User: The target is a stress responsive protein from Bacteroidota.

Target sequence: MIKHVVMFKLITFESRAEKQKILLEIKTRLEKLPTLISEIKNFEVGINFFDSATASDMVLISDFETNDALNQYRIHPEHVKFVDFFSTYKADGTVVDYEY

Starting binder: YSERQIRIAAAALARLLRRARQRNIVPPAIIEAFERMFRRLRRRLRRARRMGRRSRERLYEEMMELFQELMRMAGFDA

In silico complex, binder last:
Amino acid sequence: MIKHVVMFKLITFESRAEKQKILLEIKTRLEKLPTLISEIKNFEVGINFFDSATASDMVLISDFETNDALNQYRIHPEHVKFVDFFSTYKADGTVVDYEY
Amino acid sequence: YSERQIRIAAAALARLLRRARQRNIVPPAIIEAFERMFRRLRRRLRRARRMGRRSRERLYEEMMELFQELMRMAGFDA
Repeated sequence: MIKHVVMFKLITFESRAEKQKILLEIKTRLEKLPTLISEIKNFEVGINFFDSATASDMVLISDFETNDALNQYRIHPEHVKFVDFFSTYKADGTVVDYEY
Repeated sequence: YSERQIRIAAAALARLLRRARQRNIVPPAIIEAFERMFRRLRRRLRRARRMGRRSRERLYEEMMELFQELMRMAGFDA
């Protein structure tokens, strides 16, 4: 099994309300992907609730049967469509992929 | 993989790349690597049709591996 973990930080927003709106939109779009991409086994999206110097804004925690399944997800048209939307708001990201 | 899957993946990546260029969010060297891959796609698919099944399947796997590597290099790993 492969665990795919991504932590994101968004660009700066002028208001907290606008940032929250965009975080919820990103979460909604991500949560649709398991219904569209059969390679996804588990899929969890979390929004950070405590701001700090070391905090990211959100996390994706996901499972795939194999590295090939993860690679198919990466190039899947629905994932690419999400990335196109998300790239407008992403400032930084870190990834951990591990086998278990 | 099949030729249909290759064309679908390439079309999706082409759209993403076009928008990424407009937003200036991907290094030019990576954009150029994508463009070289797209320019050669038709010829590679034509050659694949003339191959035996095992060789054609291996070529398709290599093309999909290139697509996913370009996604990682561009920072499109979500």

All structures and binding outcomes here are computed rather than measured.

How does the binder change R72→N compare with the starting design in affinity?

Expert: It is predicted to outperform it. R72, in helix 3, lies against the target's R74, so neutral asparagine, which makes no steady contact, probably relieves charge repulsion. Elsewhere, binder R15 gains a salt bridge to target D84, while binder L16 and R23 lose contact with that aspartate. N72 is carried forward.

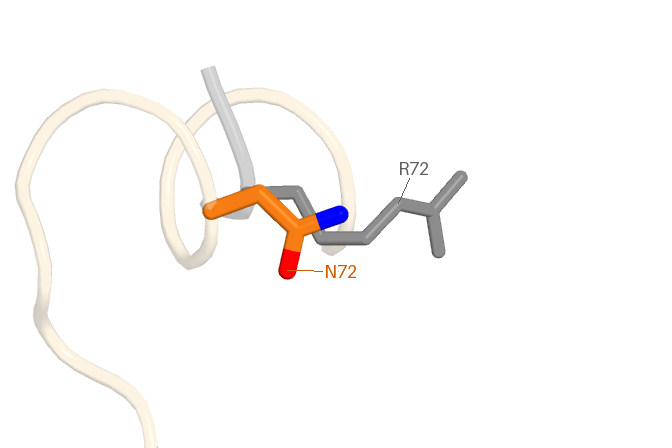
R72→N with the old binder laid onto the new pose, old side chain gray and new orange; target residues, blue in close-ups, are too distant to appear. Each close-up shows one of several predicted models, with close polar atoms joined by dashes; some don't hold up in repeat predictions, and the text doesn't count them.

User: Is R15→E an improvement over the running best?

Expert: No, it's a large predicted step backward. In helix 1, R15 rests on target V80 and K81 and pairs with D84. Glutamate gives no reliable pose, plausibly because it replaces attraction to D84 with repulsion.

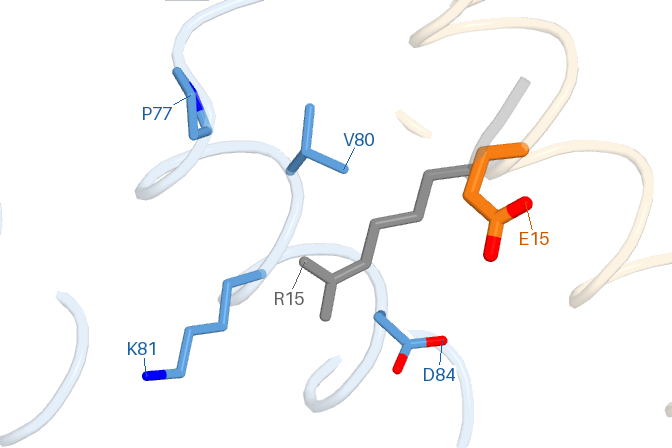
R15→E with target P77, V80, K81 and D84.

User: Quick check on R19→K: gain, loss, or wash?

Expert: A predicted loss. R19, also in helix 1, meets target D84 through packing, a salt bridge and a backbone hydrogen bond. Lysine keeps the charge but leaves the pose uncertain, suggesting that arginine's broad hydrogen-bonding tip matters.

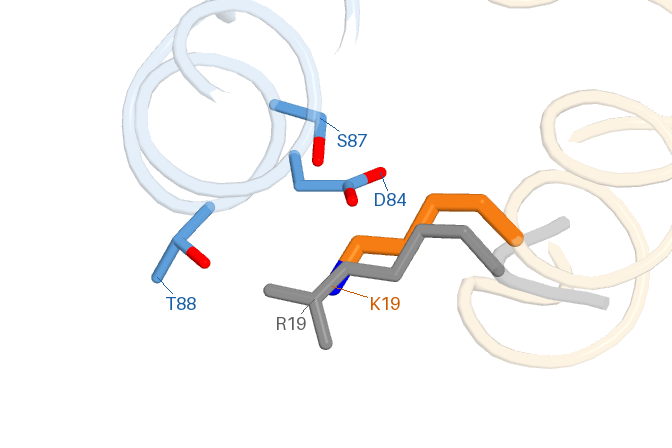
R19→K with target D84, S87 and T88.

User: How does D77→H compare with the running best?

Expert: It comes out ahead in the predictions and is kept. In the binder's tail loop, both residues touch target V95 and hydrogen-bond to K90 through their backbone, while binder A78 loses its bond to target Y73. These contacts don't explain the gain.

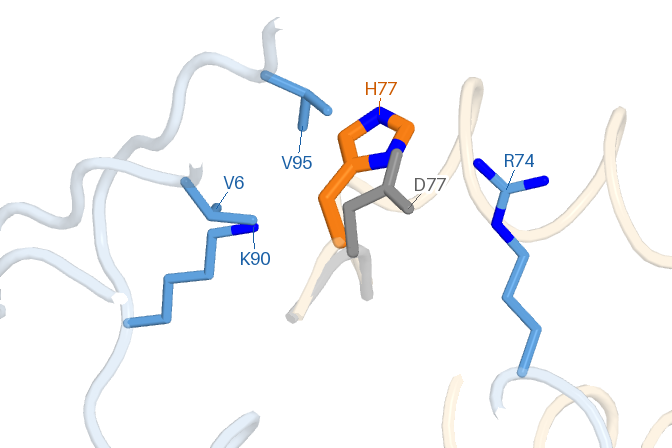
D77→H with target V6, R74, K90 and V95.

User: Does I8→D improve binding?

Expert: No, predicted binding is far worse. I8, in helix 1, packs against target I75, and with aspartate the model cannot place the binder confidently. A charged side chain is probably a poorer partner for that hydrophobic surface.

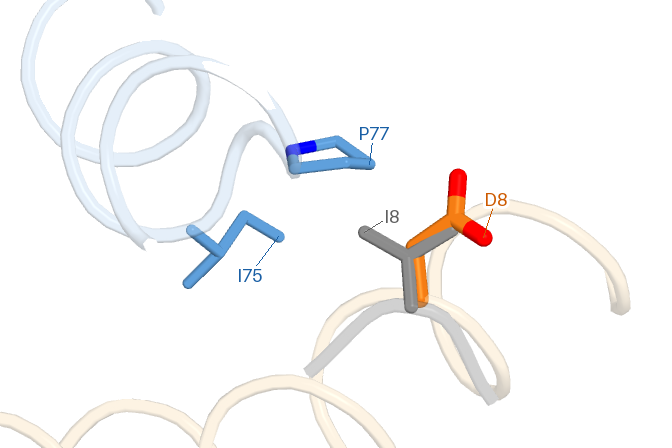
I8→D with target I75 and P77.

User: A78→L: gain, loss, or wash?

Expert: A large predicted loss. A78 ends the tail, nestling against target F8 and F82 while its backbone hydrogen-bonds to H4 and H79. Leucine yields no dependable pose, perhaps because it overfills this pocket.

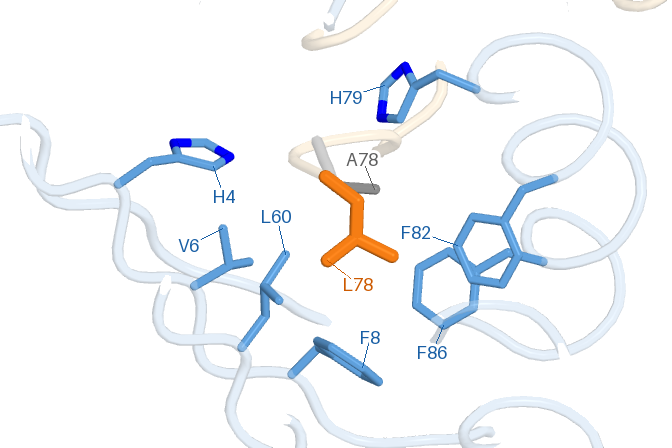
A78→L with target H4, V6, F8, L60, H79, F82 and F86.

User: Where does I8→Y + A78→V stand against the running best?

Expert: It is predicted to fall far short. Y8 only grazes target I75, where isoleucine packs. V78 keeps the backbone bonds and adds one to target Y73, while trading F8 for F86. Weaker packing at binder position 8 may be responsible, but this design cannot separate the changes.

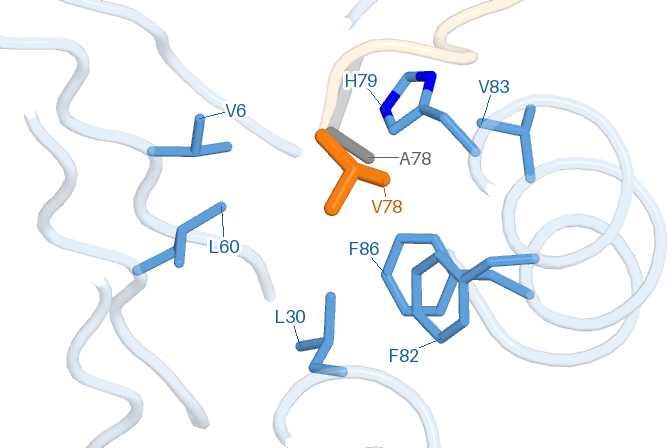
A78→V from the paired change, with target V6, L30, L60, H79, F82, V83 and F86.

User: Is R15→M an improvement?

Expert: No, it's a major step backward in predicted binding. Methionine still touches target V80 but gives up K81 and the D84 salt bridge. Binder L16 also loses target V83, though binder R23 picks up packing on S87. A long side chain without the charge seems insufficient.

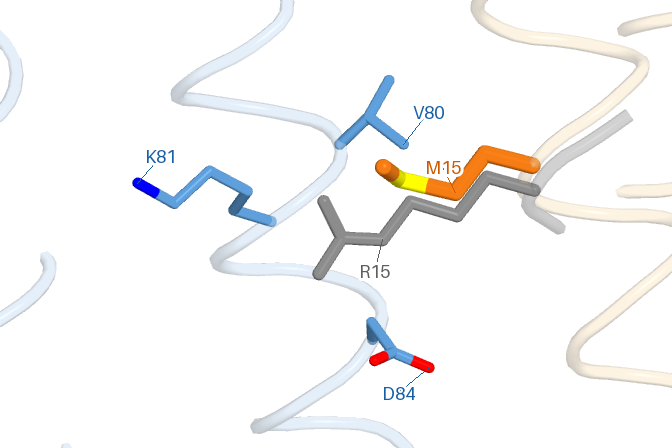
R15→M with target V80, K81 and D84.

User: Gain, loss, or wash for H77→A?

Expert: A heavy predicted loss, with no trustworthy pose. Alanine could still offer its backbone to target K90, so the likely cost is histidine's packing on V95. Merely being uncharged is apparently not enough here.

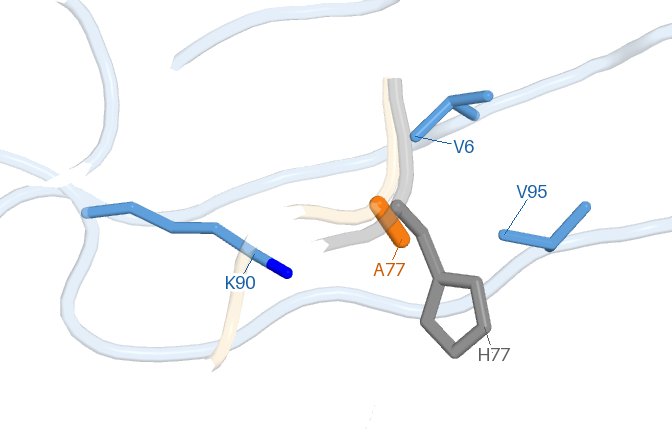
H77→A with target V6, K90 and V95.

User: How does A78→F compare with the running best?

Expert: It falls well below it in the predictions, with no convincing pose. An aromatic ring might seem suited to target F8 and F82, but it probably needs more room than the pocket holding alanine offers.

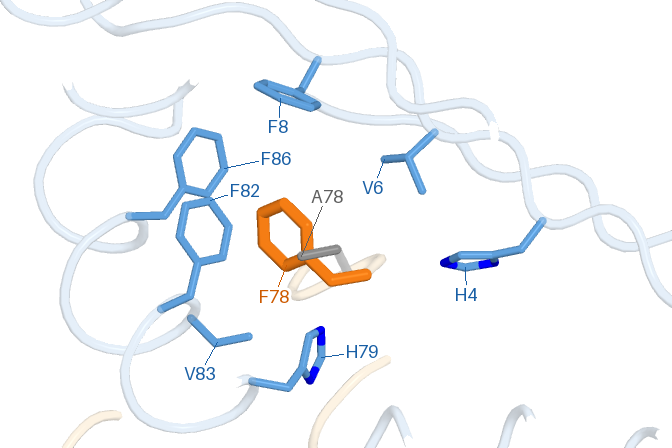
A78→F with target H4, V6, F8, H79, F82, V83 and F86.

User: Would R15→L improve binding?

Expert: No, it is expected to bind much more weakly. Leucine retains only target V80, and binder L16 again loses V83. Binder R23 forms a salt bridge with target D84 and a hydrogen bond to S87, yet this evidently cannot replace R15.

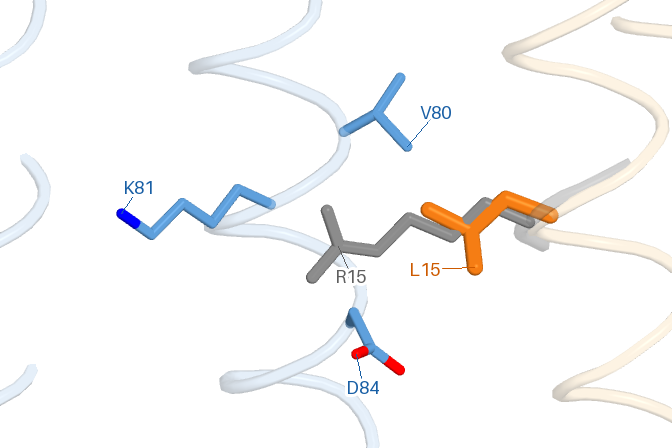
R15→L with target V80, K81 and D84.

User: Quick check on Q68→E + G75→D: gain, loss, or wash?

Expert: A predicted gain, and both are kept. In helix 3, E68 swaps a hydrogen bond to target N71 for a salt bridge with R74. In the tail, D75 keeps its backbone bond to target K90 and adds a salt bridge to it and a hydrogen bond to G93's backbone, despite sitting near negative D92. Binder R19 also reaches target T88. Charge pairing probably helps, but neither change can be credited alone.

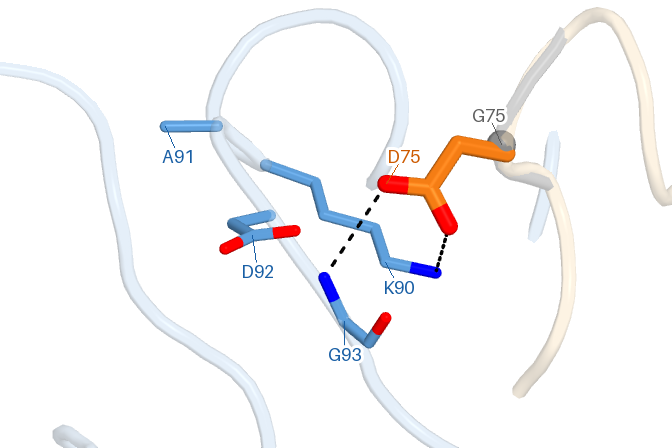
G75→D from the paired change, with target K90, A91, D92 and G93.

User: How does L16→V measure up to the running best?

Expert: Its predicted affinity falls short. From helix 1, leucine covers target V80 and V83, whereas valine only brushes V80. It seems too short to reach this hydrophobic patch properly.

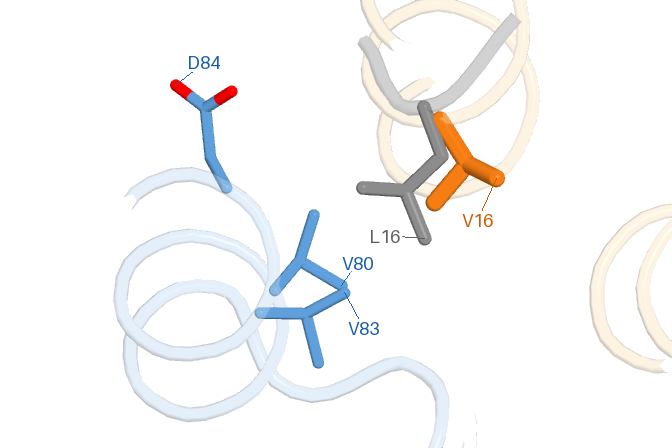
L16→V with target V80, V83 and D84.

User: Is N24→G an improvement?

Expert: No, it's predicted to be on par, so N24 stays. Neither residue makes steady target contact from this loop after helix 1. Binder R19 loses its hydrogen bond to the backbone of target D84, without evident cost.

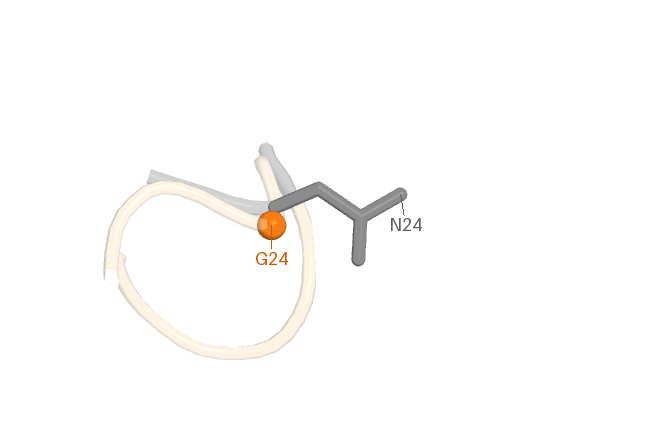
N24→G, with no target residue near enough to draw.

User: F67→Y: gain, loss, or wash?

Expert: A large predicted loss. F67, in helix 3, lies against target R74 and I75, and tyrosine leaves the pose unresolved. Its hydroxyl may crowd the site or be buried without a partner.

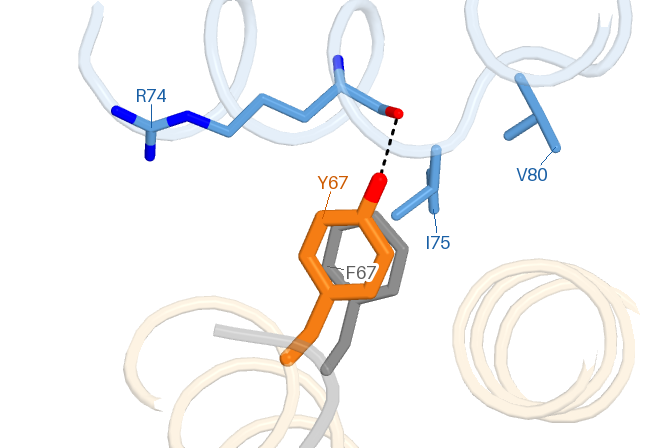
F67→Y with target R74, I75 and V80.

User: How does I8→D + A78→V compare with the running best?

Expert: It trails in the predictions. D8 does pack on target I75 here, and V78 keeps its backbone bonds while exchanging F8 for V83 and F86. Binder Q5 gains contact with target Q72, but binder R19 loses its hydrogen bonds to D84, S87 and T88. Aspartate's earlier result makes it a suspect, without isolating it.

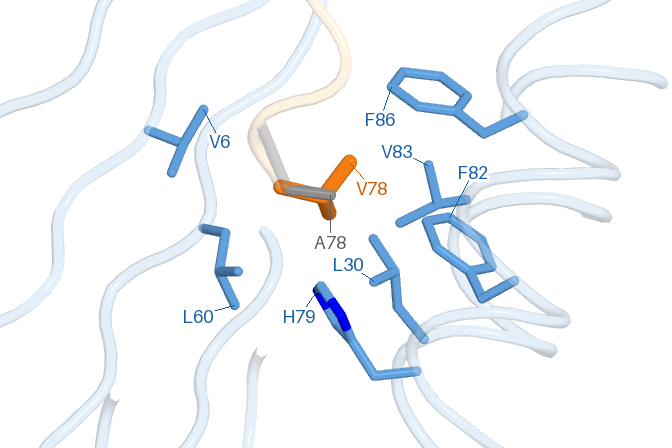
A78→V from the design with I8→D, with target V6, L30, L60, H79, F82, V83 and F86.

User: Does R23→L improve on the running best?

Expert: Yes, it's a predicted improvement and is carried forward. At the end of helix 1, arginine's hydrogen bond to the backbone of target S87 gives way to leucine packing on that residue. With binder R15 and R19 already pairing with target D84, a compact nonpolar contact may be more useful than another charge.

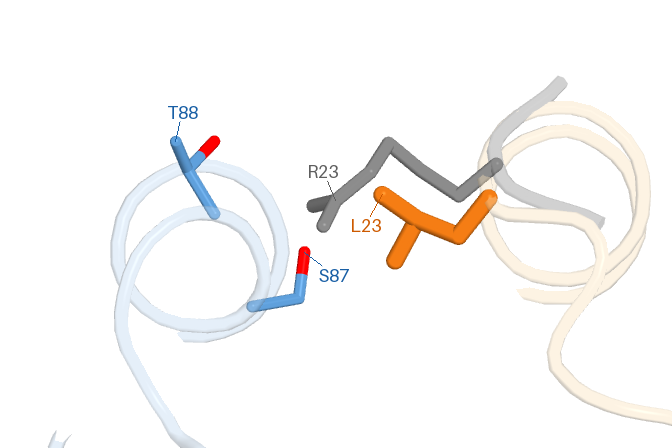
R23→L with target S87 and T88.

User: Gain, loss, or wash for M37→R + A78→V?

Expert: A predicted wash, so neither is kept. Position 37, in helix 2, has no steady target contact either way. V78 trades target F8 for F86 and loses the Y73 bond. Valine thus looks tolerable, pointing to position 8 in the earlier pairs, although the surrounding sequences differ.

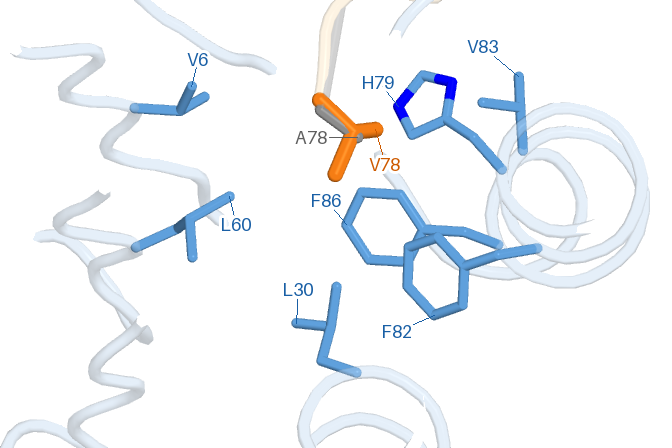
A78→V from the design with M37→R, with target V6, L30, L60, H79, F82, V83 and F86.

User: Where does A12→L stand against the running best?

Expert: Far behind in predicted affinity, with no reliable pose. A12 sits against target I75, and a leucine there probably keeps helix 1 from lying close to the target.

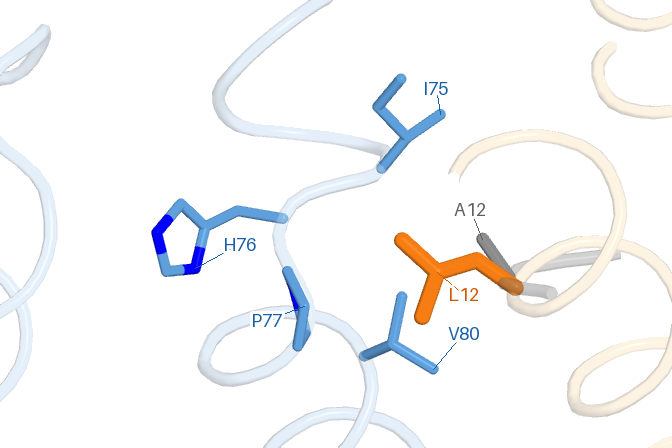
A12→L laid onto the earlier design's pose, with target I75, H76, P77 and V80.

User: Which design is best overall, and what does this target want?

Expert: The best carries R23→L + Q68→E + R72→N + G75→D + D77→H. It is predicted to bind far better than the start, with a confidently modelled interface.

Final binder: YSERQIRIAAAALARLLRRARQLNIVPPAIIEAFERMFRRLRRRLRRARRMGRRSRERLYEEMMELFEELMNMADFHA

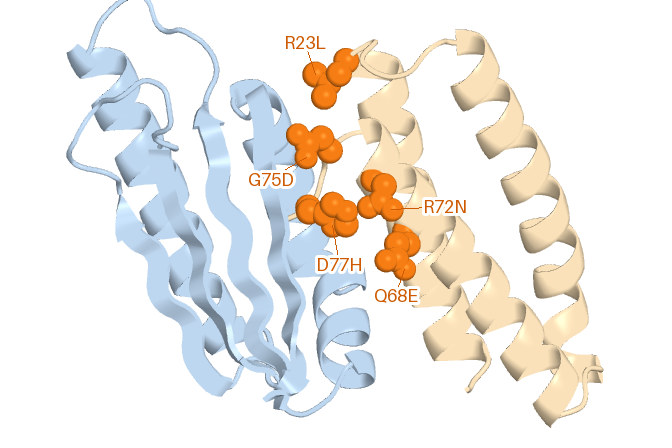
The final complex, target pale blue and binder pale orange, with side chains that differ from the start as orange spheres.

The predictions favor closely fitted hydrophobic side chains along the target's helices: binder I8, a small A12 and F67 against target I75, L16 across V80 and V83, and L23 on S87. They also favor matched charges: arginines at binder positions 15 and 19 for target D84, neutral N72 near target R74, and, as a pair, binder E68 and D75 facing R74 and K90. The tail does best with H77 on target V95 and a small residue at 78, alanine or perhaps valine, beside F82 with its backbone bonded to H4 and H79.

They argue against bulky residues at binder positions 12 and 78, shorter ones at 16 and 77, aspartate and probably tyrosine at 8, tyrosine at 67, and replacing the arginine at 15 or 19.